Interviewer: The target is a putative acetyltransferase from Bacillota, with this sequence: MEIKFEEEQKRAAVYDGGKLIGQCVYEDKGDHWIITTTKVDLAYGGQGLGRKLVDTVASAAREKGARLRATCSYAAKVLTKPGYEDLR

The starting minibinder is: SNEFDFEKYLDLPLEEFIKEYHRHYAEVRARYPPDSPEAKRALEKLLQDTLMLAEDELTDEETLAMAAEAAKDVSPEVRRILMDKFREILARR

Modelled complex:
């Protein structure tokens, strides 16, 4: 499986043989980004893909100097964990 | 709307956060006939999110118990299929 940051689509995406099986979508507000969706196909659950997708977006936000916010519950809960303080 | 008001619950321990999330989507699911596309989508979303939230912090046993509670109102055949799938997924991690 392959995780890609797709800046034009404003998402992190995970593929299995070219099939999109999960994504984390954000809106770019300039000084901050807002994660609006984090989804992983149930058949691929339990493999840490949701966290890897959020972390891919977080890494890109750090590189751009942007803060990171979320309107989806999964990402919002993830961002409360240790290791995300610099993005808040 | 049908959105979970997660901000009220962000400070809860993960297990309690998931319980509030489950309560909310049980209410959303109850607005629709049990076998409707809307009820099935709400259950699938709930189970997907439970797996993602639980990955780093809950045991497989705890995760299965929460999934079983979420699926208690579906037909016995559908519940068996979903729980077998959940066990299969958890066995791989």
């Amino acid at each position: 499986m392959e995780i890609k940051f797709e800046e034009e689509q404003k998402r992190a995406a995970v593929y299995d043989g070219g099939k999109l099986i999960g994504q984390c979508v954000y809106e770019d507000k300039g000084d901050h980004w807002i994660i609006t969706t984090t989804k992983v196909d149930l058949a691929y659950g339990g493999q840490g893909l949701g966290r890897k997708l959020v972390d891919t977006v977080a890494s890109a936000a750090r590189e751009k100097g942007a803060r990171l916010r979320a309107t989806c519950s999964y990402a919002a809960k993830v961002l409360t964990k240790p290791g995300y303080e610099d993005l808040r | 709307s049908n959105e979970f008001d997660f901000e009220k619950y962000l400070d809860l321990p993960l297990e309690e956060f998931i319980k509030e999330y489950h309560r909310h989507y049980a209410e959303v699911r109850a607005r629709y006939p049990p076998d409707s596309p809307e009820a099935k989508r709400a259950l699938e979303k709930l189970l997907q999110d439970t797996l993602m939230l639980a990955e780093d912090e809950l045991t497989d046993e705890e995760t299965l118990a929460m999934a079983a509670e979420a699926a208690k109102d579906v037909s016995p055949e559908v519940r068996r299929i979903l729980m077998d799938k959940f066990r299969e997924i958890l066995a791989r991690r």

Designer: All structures and outcomes here are a model's predictions, plausible but unverified by measurement.

Interviewer: What verdict would you give the first step, Y21H+E55D in the binder?

Designer: Favourable; predicted binding goes up, and this becomes the template, the best design so far, on which further mutations are made. In helix 2, the shorter D55 keeps glutamate's contacts with the target's G46 and G48, including a hydrogen bond to the G48 backbone. In helix 1, H21 only grazes target S73, as tyrosine does. Binder E44 gains a salt bridge to target K39, while binder I89 leaves target G45. Neither mutation can be credited alone.

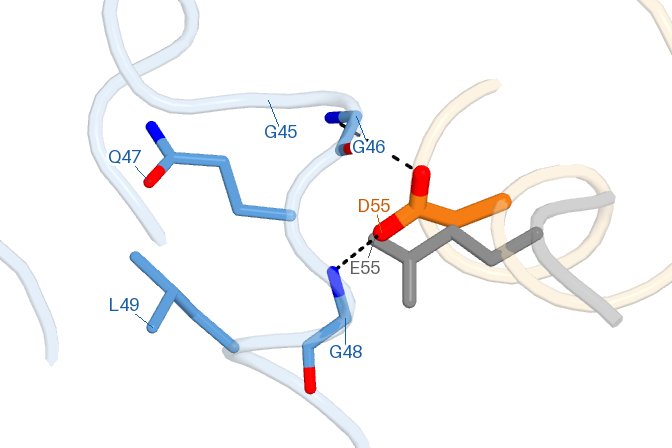
Binder mutation E55D beside target G46, Q47 and G48, with the old side chain gray, the new one orange and target residues blue. The close-ups each come from a single predicted structure, whose polar contacts are dashed; only those that persist from model to model count as bonds in the text.

Interviewer: Is the binder worse than the template after D55S?

Designer: Yes, it is predicted to bind worse. Serine still touches target G46 but loses G48 and its backbone hydrogen bond. A glycine-rich loop exposes backbone amides, which probably suit a carboxylate better than a short, neutral hydroxyl. D55 stays.

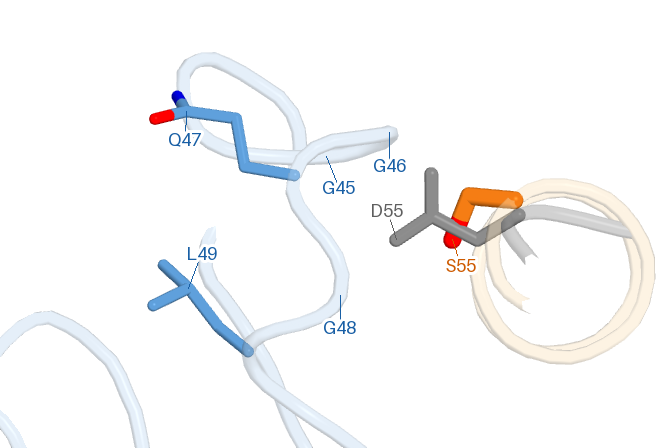
Binder mutation D55S beside target G46, Q47 and G48.

Interviewer: Should L10S+F17Q+D49T+E57W bind worse than the template?

Designer: Yes, far worse by prediction, and the model cannot place it reliably. In the template, loop residue L10 and helix 1's F17 lie against target K77, while in helix 2, D49 hydrogen-bonds to target S73 and E57 pairs with target K81. Losing both nonpolar cover and a charge partner could explain the drop, but the effects can't be separated.

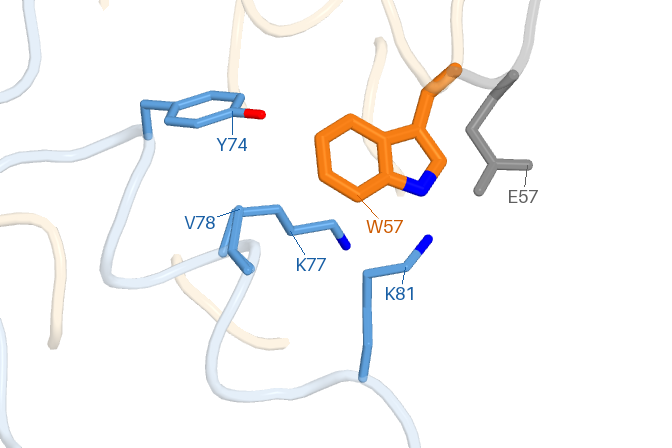
Binder mutation E57W with target Y74, K77, V78 and K81.

Interviewer: Would Q48N+D56E bind more weakly than the template, or more strongly?

Designer: More weakly, the model predicts. Both sit in helix 2. Q48 rests against target K39 and hydrogen-bonds to the target's V40 backbone, whereas the shorter asparagine only skims them. E56 keeps the salt bridge to target R51 and adds a hydrogen bond to target Y74, but binder E44 loses its bridge to K39. The losses seem to outweigh the gains.

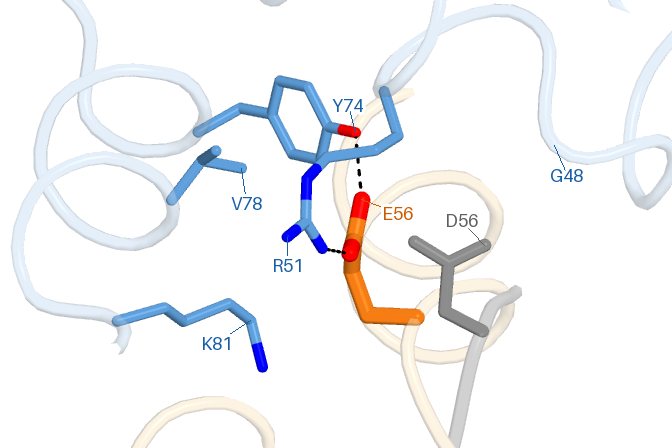
Binder mutation D56E with target R51, Y74 and K81.

Interviewer: Would N2D be worth keeping for binding purposes?

Designer: Not especially; predicted binding barely changes, so the template stands. Position 2 lies in the binder's opening loop, where neither residue makes lasting contact with the target.

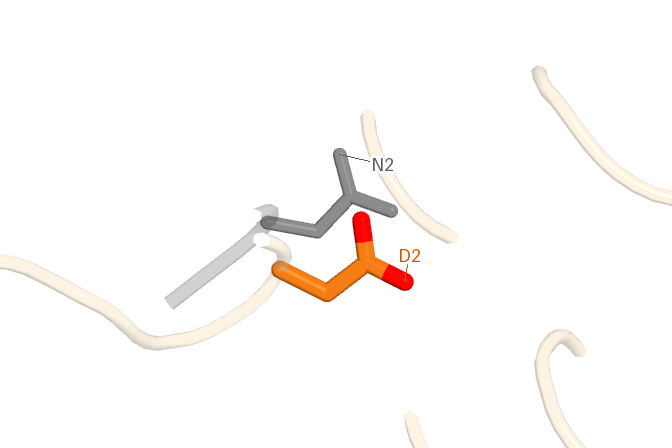
Binder mutation N2D, with no target residue close enough to draw.

Interviewer: Does P13A+H21W+D56E+I89L retain less affinity than the template?

Designer: Yes, far less is predicted, and no dependable complex emerges. In the template, loop residue P13 and helix 1's H21 hardly reach the target, D56 pairs with target R51, and helix 4's I89 leans on target L42. Losing proline's rigidity or adding tryptophan's bulk might disturb the binder, but that is conjecture.

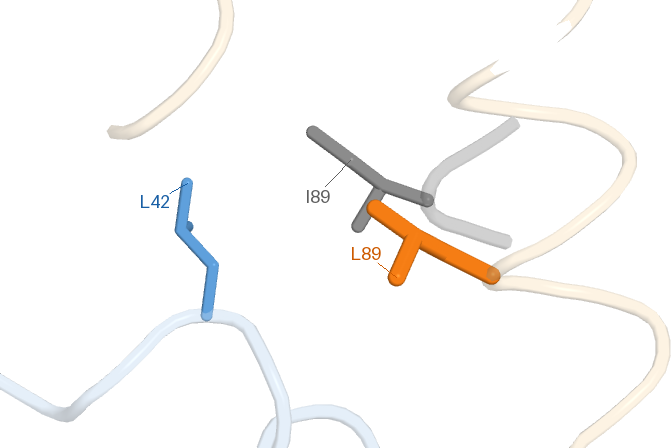
Binder mutation I89L near target L42, with the variant laid onto the template's pose.

Interviewer: What is your verdict on F17I+L47F+E57D+R93K?

Designer: Very unfavourable; predicted binding falls sharply, and the binder's placement becomes uncertain. The original residues meet the target's K77, L42, K81 and G46, respectively. Each mutation preserves charge or nonpolar character, which suggests that shape and reach matter too at one or more of these sites.

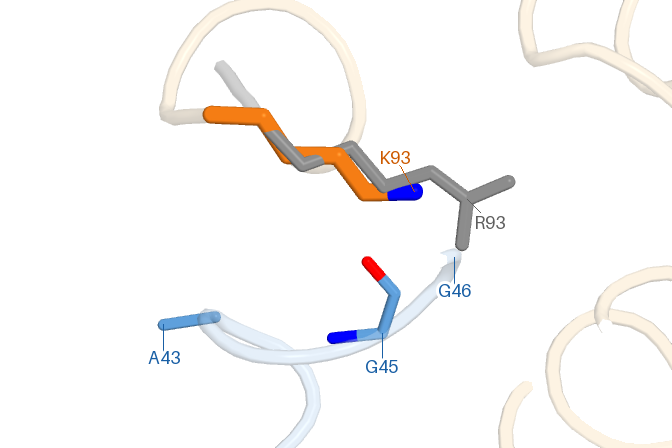
Binder mutation R93K with target A43, G45 and G46.

Interviewer: Is the binder worse than the template after F6Y+I89V?

Designer: Yes, it is expected to bind worse. In the opening loop, Y6 keeps phenylalanine's contacts with target T71, C72, S73 and A76, and adds hydrogen bonds to the target backbone at A70 and T71. The smaller V89 still meets target L42, but binder E44 loses its bridge to target K39. Extra hydrogen bonds don't guarantee a gain, and the contacts don't settle which mutation costs more.

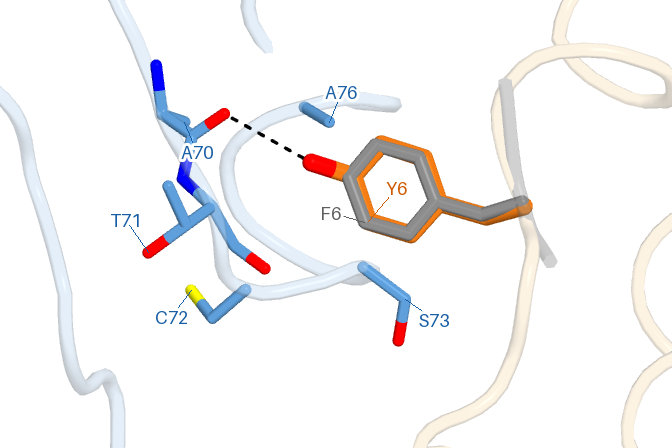
Binder mutation F6Y with target A70, T71, C72, S73 and A76.

Interviewer: Should L10M+L51I+L53M+D55T bind worse than the template?

Designer: Yes, the prediction is much worse, with no trustworthy bound arrangement. In the template, L10 lies against target A76, K77 and T80; in helix 2, L53 meets target Y74 and K77, and L51 grazes target L42. Flexible methionines may fit less snugly, and T55 lacks the carboxylate facing the target's glycine loop, but no single cause is isolated.

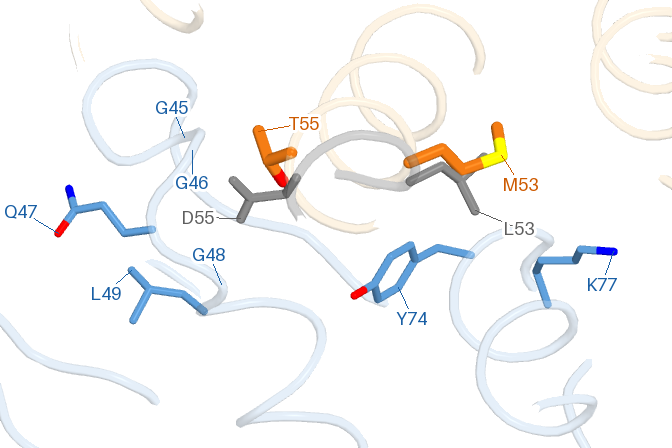
Binder mutations L53M+D55T with target G46, G48, Y74 and K77.

Interviewer: Would D56I+R93I bind more weakly or more strongly?

Designer: More weakly than the template, by prediction. I56 trades the salt bridge to target R51 for contact with target Y74, K77, V78 and K81. At the binder's tail, I93 lets go of target G46. Binder E44 and L47 also lose target K39 and L42. The new nonpolar contact apparently doesn't repay all that.

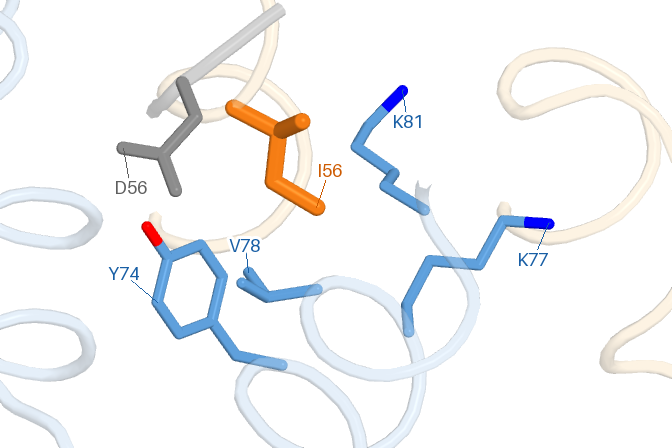
Binder mutation D56I with target Y74, K77, V78 and K81, the old binder laid onto the new pose.

Interviewer: Would F6W+L10N be worth keeping?

Designer: No, predicted binding declines steeply, and the model finds no convincing fit. Both change the binder's opening loop. Tryptophan may be too large for the site by target T71 and S73, while asparagine is a polar substitute for a leucine lying against target A76, K77 and T80. Either could be responsible.

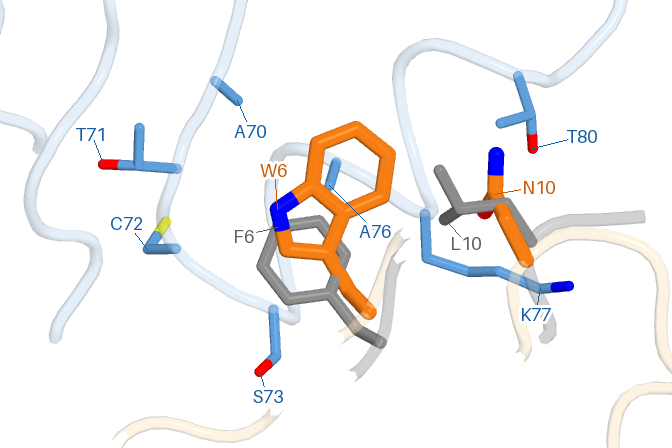
Binder mutations F6W+L10N with target T71, S73, A76, K77 and T80.

Interviewer: Does L12I+H21R retain less affinity than the template?

Designer: Yes, it is computed to retain less. Loop position 12 keeps its hydrogen bond to target K77, which uses the binder's backbone. The longer R21 turns a glancing contact with target S73 into a hydrogen bond. Meanwhile binder F6 leaves target T71, C72 and S73 for target R69, L79 and R88, and that displacement may be the cost.

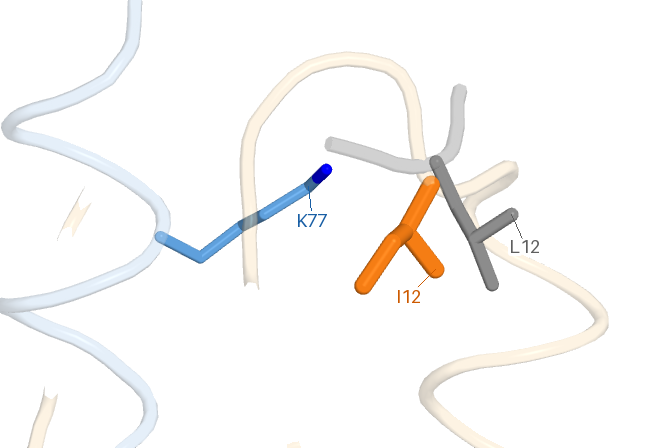
Binder mutation L12I beside target K77.

Interviewer: How would you judge L14N+F17L+Q48S+M52F?

Designer: Strongly unfavourable; modelled binding drops a long way, leaving no reliable structure to inspect. In the template, helix 2's M52 nestles against target T38, V40 and Y74, where a rigid ring may not fit. The step also shortens Q48, which bonds to the target backbone, and changes L14 and F17 beside target K77, so the blame can't be assigned.

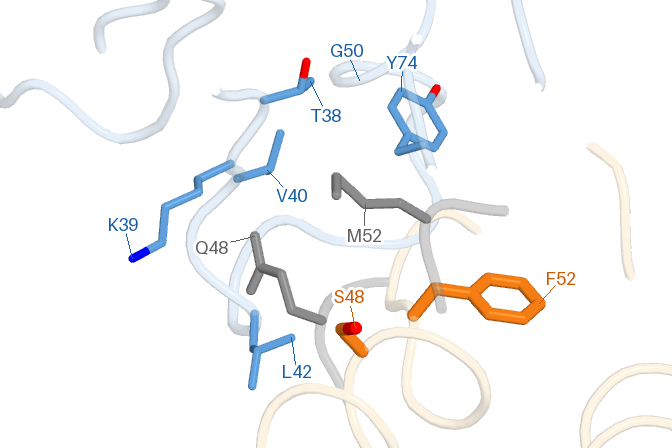
Binder mutations Q48S+M52F with target T38, K39, V40 and Y74, the variant laid onto the template's pose.

Interviewer: Is the binder worse after L53S?

Designer: Yes, it is predicted to bind far worse than the template. Leucine lies against target Y74 and K77, whereas serine only brushes Y74. Binder M52 also loses target V40, though binder I89 regains target G45. This lone mutation suggests that the tyrosine ring and the lysine's hydrocarbon stem need a sizeable nonpolar partner.

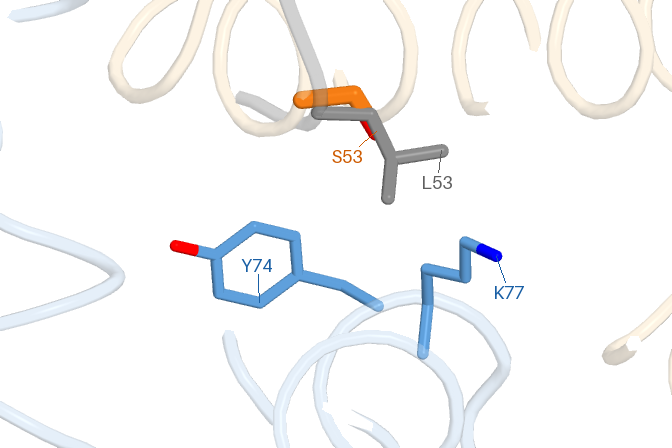
Binder mutation L53S with target Y74 and K77.

Interviewer: Should L53I+D55E+E57D+R93H bind worse than the template?

Designer: Yes, far worse, the model predicts. E55 and H93 hydrogen-bond to the backbone of the target's glycine loop, and D57 keeps the bridge to target K81. But I53 loses target K77 and scarcely reaches Y74, while binder L10 and E44 lose target T80 and K39. The echo of L53S suggests that leucine's shape matters, although this step doesn't isolate it.

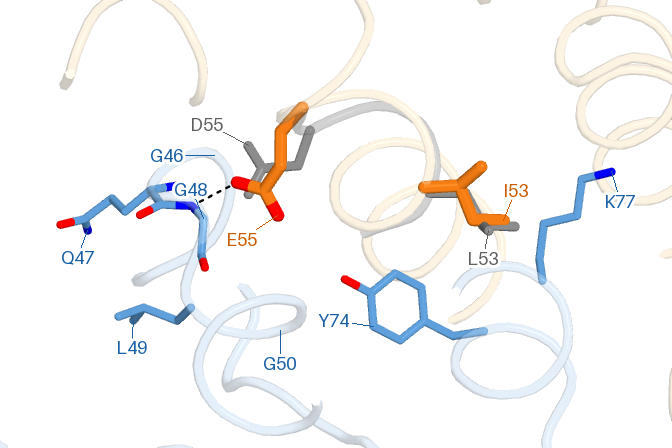
Binder mutations L53I+D55E with target G46, Q47, G48, Y74 and K77.

Interviewer: Would L46A bind more weakly or more strongly?

Designer: More strongly, by prediction, and it becomes the template. Neither residue at this helix 2 position has a steady target contact. Elsewhere, binder L51 gains target G45, and binder I89 gains target A43 and G45. Binder E44 and L47 lose target K39 and L42, and binder Q48 loses its bond to target V40. The smaller side chain may let the helices settle differently, but the contacts don't explain the gain.

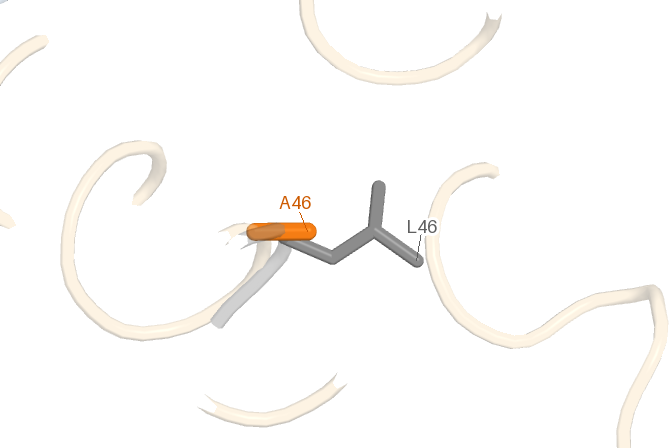
Binder mutation L46A, with no target residue close enough to draw.

Interviewer: Would Q48N be worth keeping on this template?

Designer: Not especially; expected binding is about level, so Q48 stays. Contact with target L42 becomes marginal, and binder M52 and I89 lose target K39 and A43. Here glutamine already lacks its bond to the target's V40 backbone, so shortening it may have little to cost.

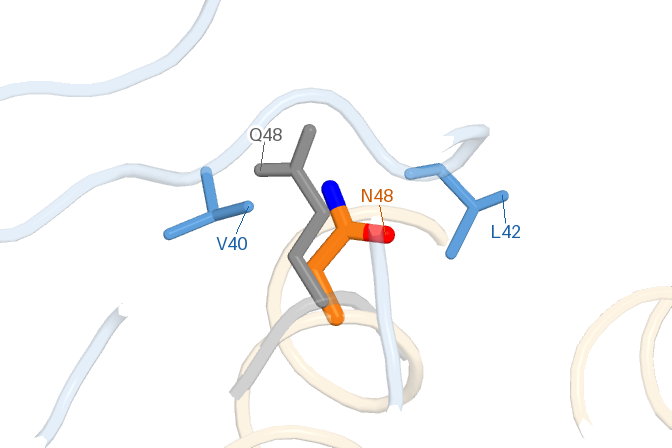
Binder mutation Q48N with target V40 and L42.

Interviewer: Does F6Y+H22M+D56E+M83I retain less affinity than the template?

Designer: No, it is predicted to hold more, and becomes the template. Y6 keeps the ring's contacts and adds a hydrogen bond to the target's T71 backbone. D56 by now only grazes target G48, whereas the longer E56 restores the bridge to target R51. Positions 22 and 83, in helices 1 and 4, have no steady target contact before or after. Binder Q48 and D49 regain bonds to target V40 and S73, though binder L51 and M52 shed some contacts. F6Y and D56E also appear in losing steps, so context probably matters, and no mutation earns sole credit.

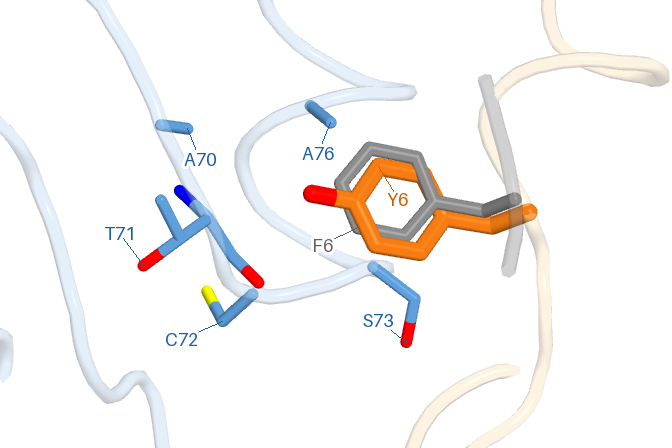
Binder mutation F6Y with target T71, C72, S73 and A76.

Interviewer: What verdict would you give A65S?

Designer: Neutral; predicted binding is flat, and A65 stays. This helix 3 position makes no lasting target contact with or without the hydroxyl.

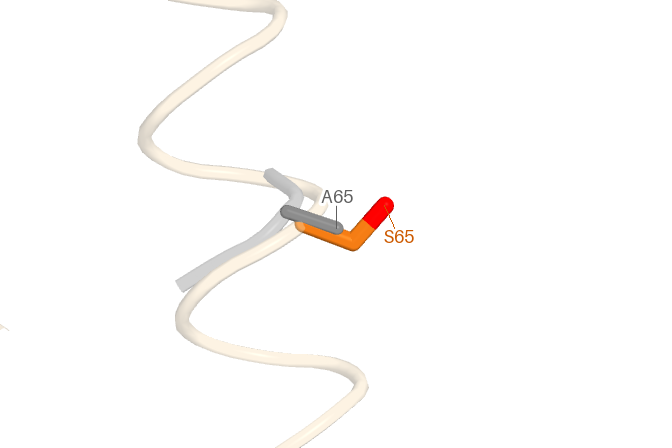
Binder mutation A65S, with no target residue close enough to draw.

Interviewer: Which design is best overall?

Designer: The one carrying F6Y+Y21H+H22M+L46A+E55D+D56E+M83I. It is predicted to bind far better than the start, with a confidently modelled interface. Its sequence is: SNEFDYEKYLDLPLEEFIKEHMRHYAEVRARYPPDSPEAKRALEKALQDTLMLADEELTDEETLAMAAEAAKDVSPEVRRILIDKFREILARR

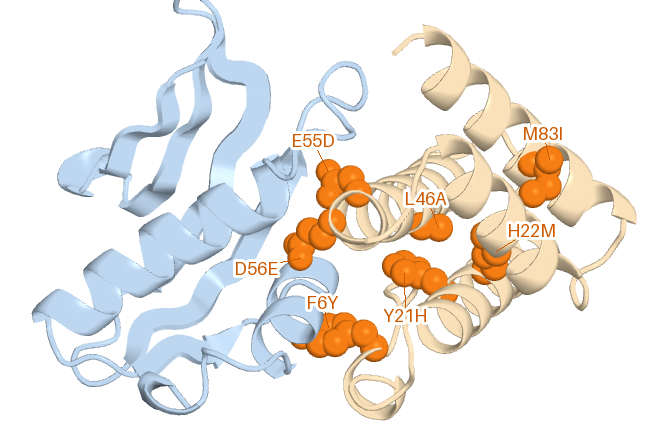
The whole final complex, with the target pale blue, the binder pale orange and side chains that differ from the start as orange spheres.

Interviewer: What does this target want from a binder?

Designer: The predictions favour nonpolar cover for the target helix bearing Y74 and K77. Leucine at binder position 53 has the clearest support, accompanied by binder L10, F17 and M52, with phenylalanine or tyrosine at position 6 against target T71 to S73.

Around that patch they favour acidic side chains: binder D55 against the backbone of target G46 and G48, and binder E44, E56 and E57 opposite target K39, R51 and K81. Binder Q48 and D49 add hydrogen bonds to target V40 and S73. Positions outside the interface can help too, as alanine does at binder position 46.

They argue against serine at binder positions 53 and 55. Less certainly, since the evidence comes from combined mutations, they also discourage making binder L10 polar, replacing F17 or removing the charge at 56. Even swaps that look conservative deserve caution when several contact residues change at once.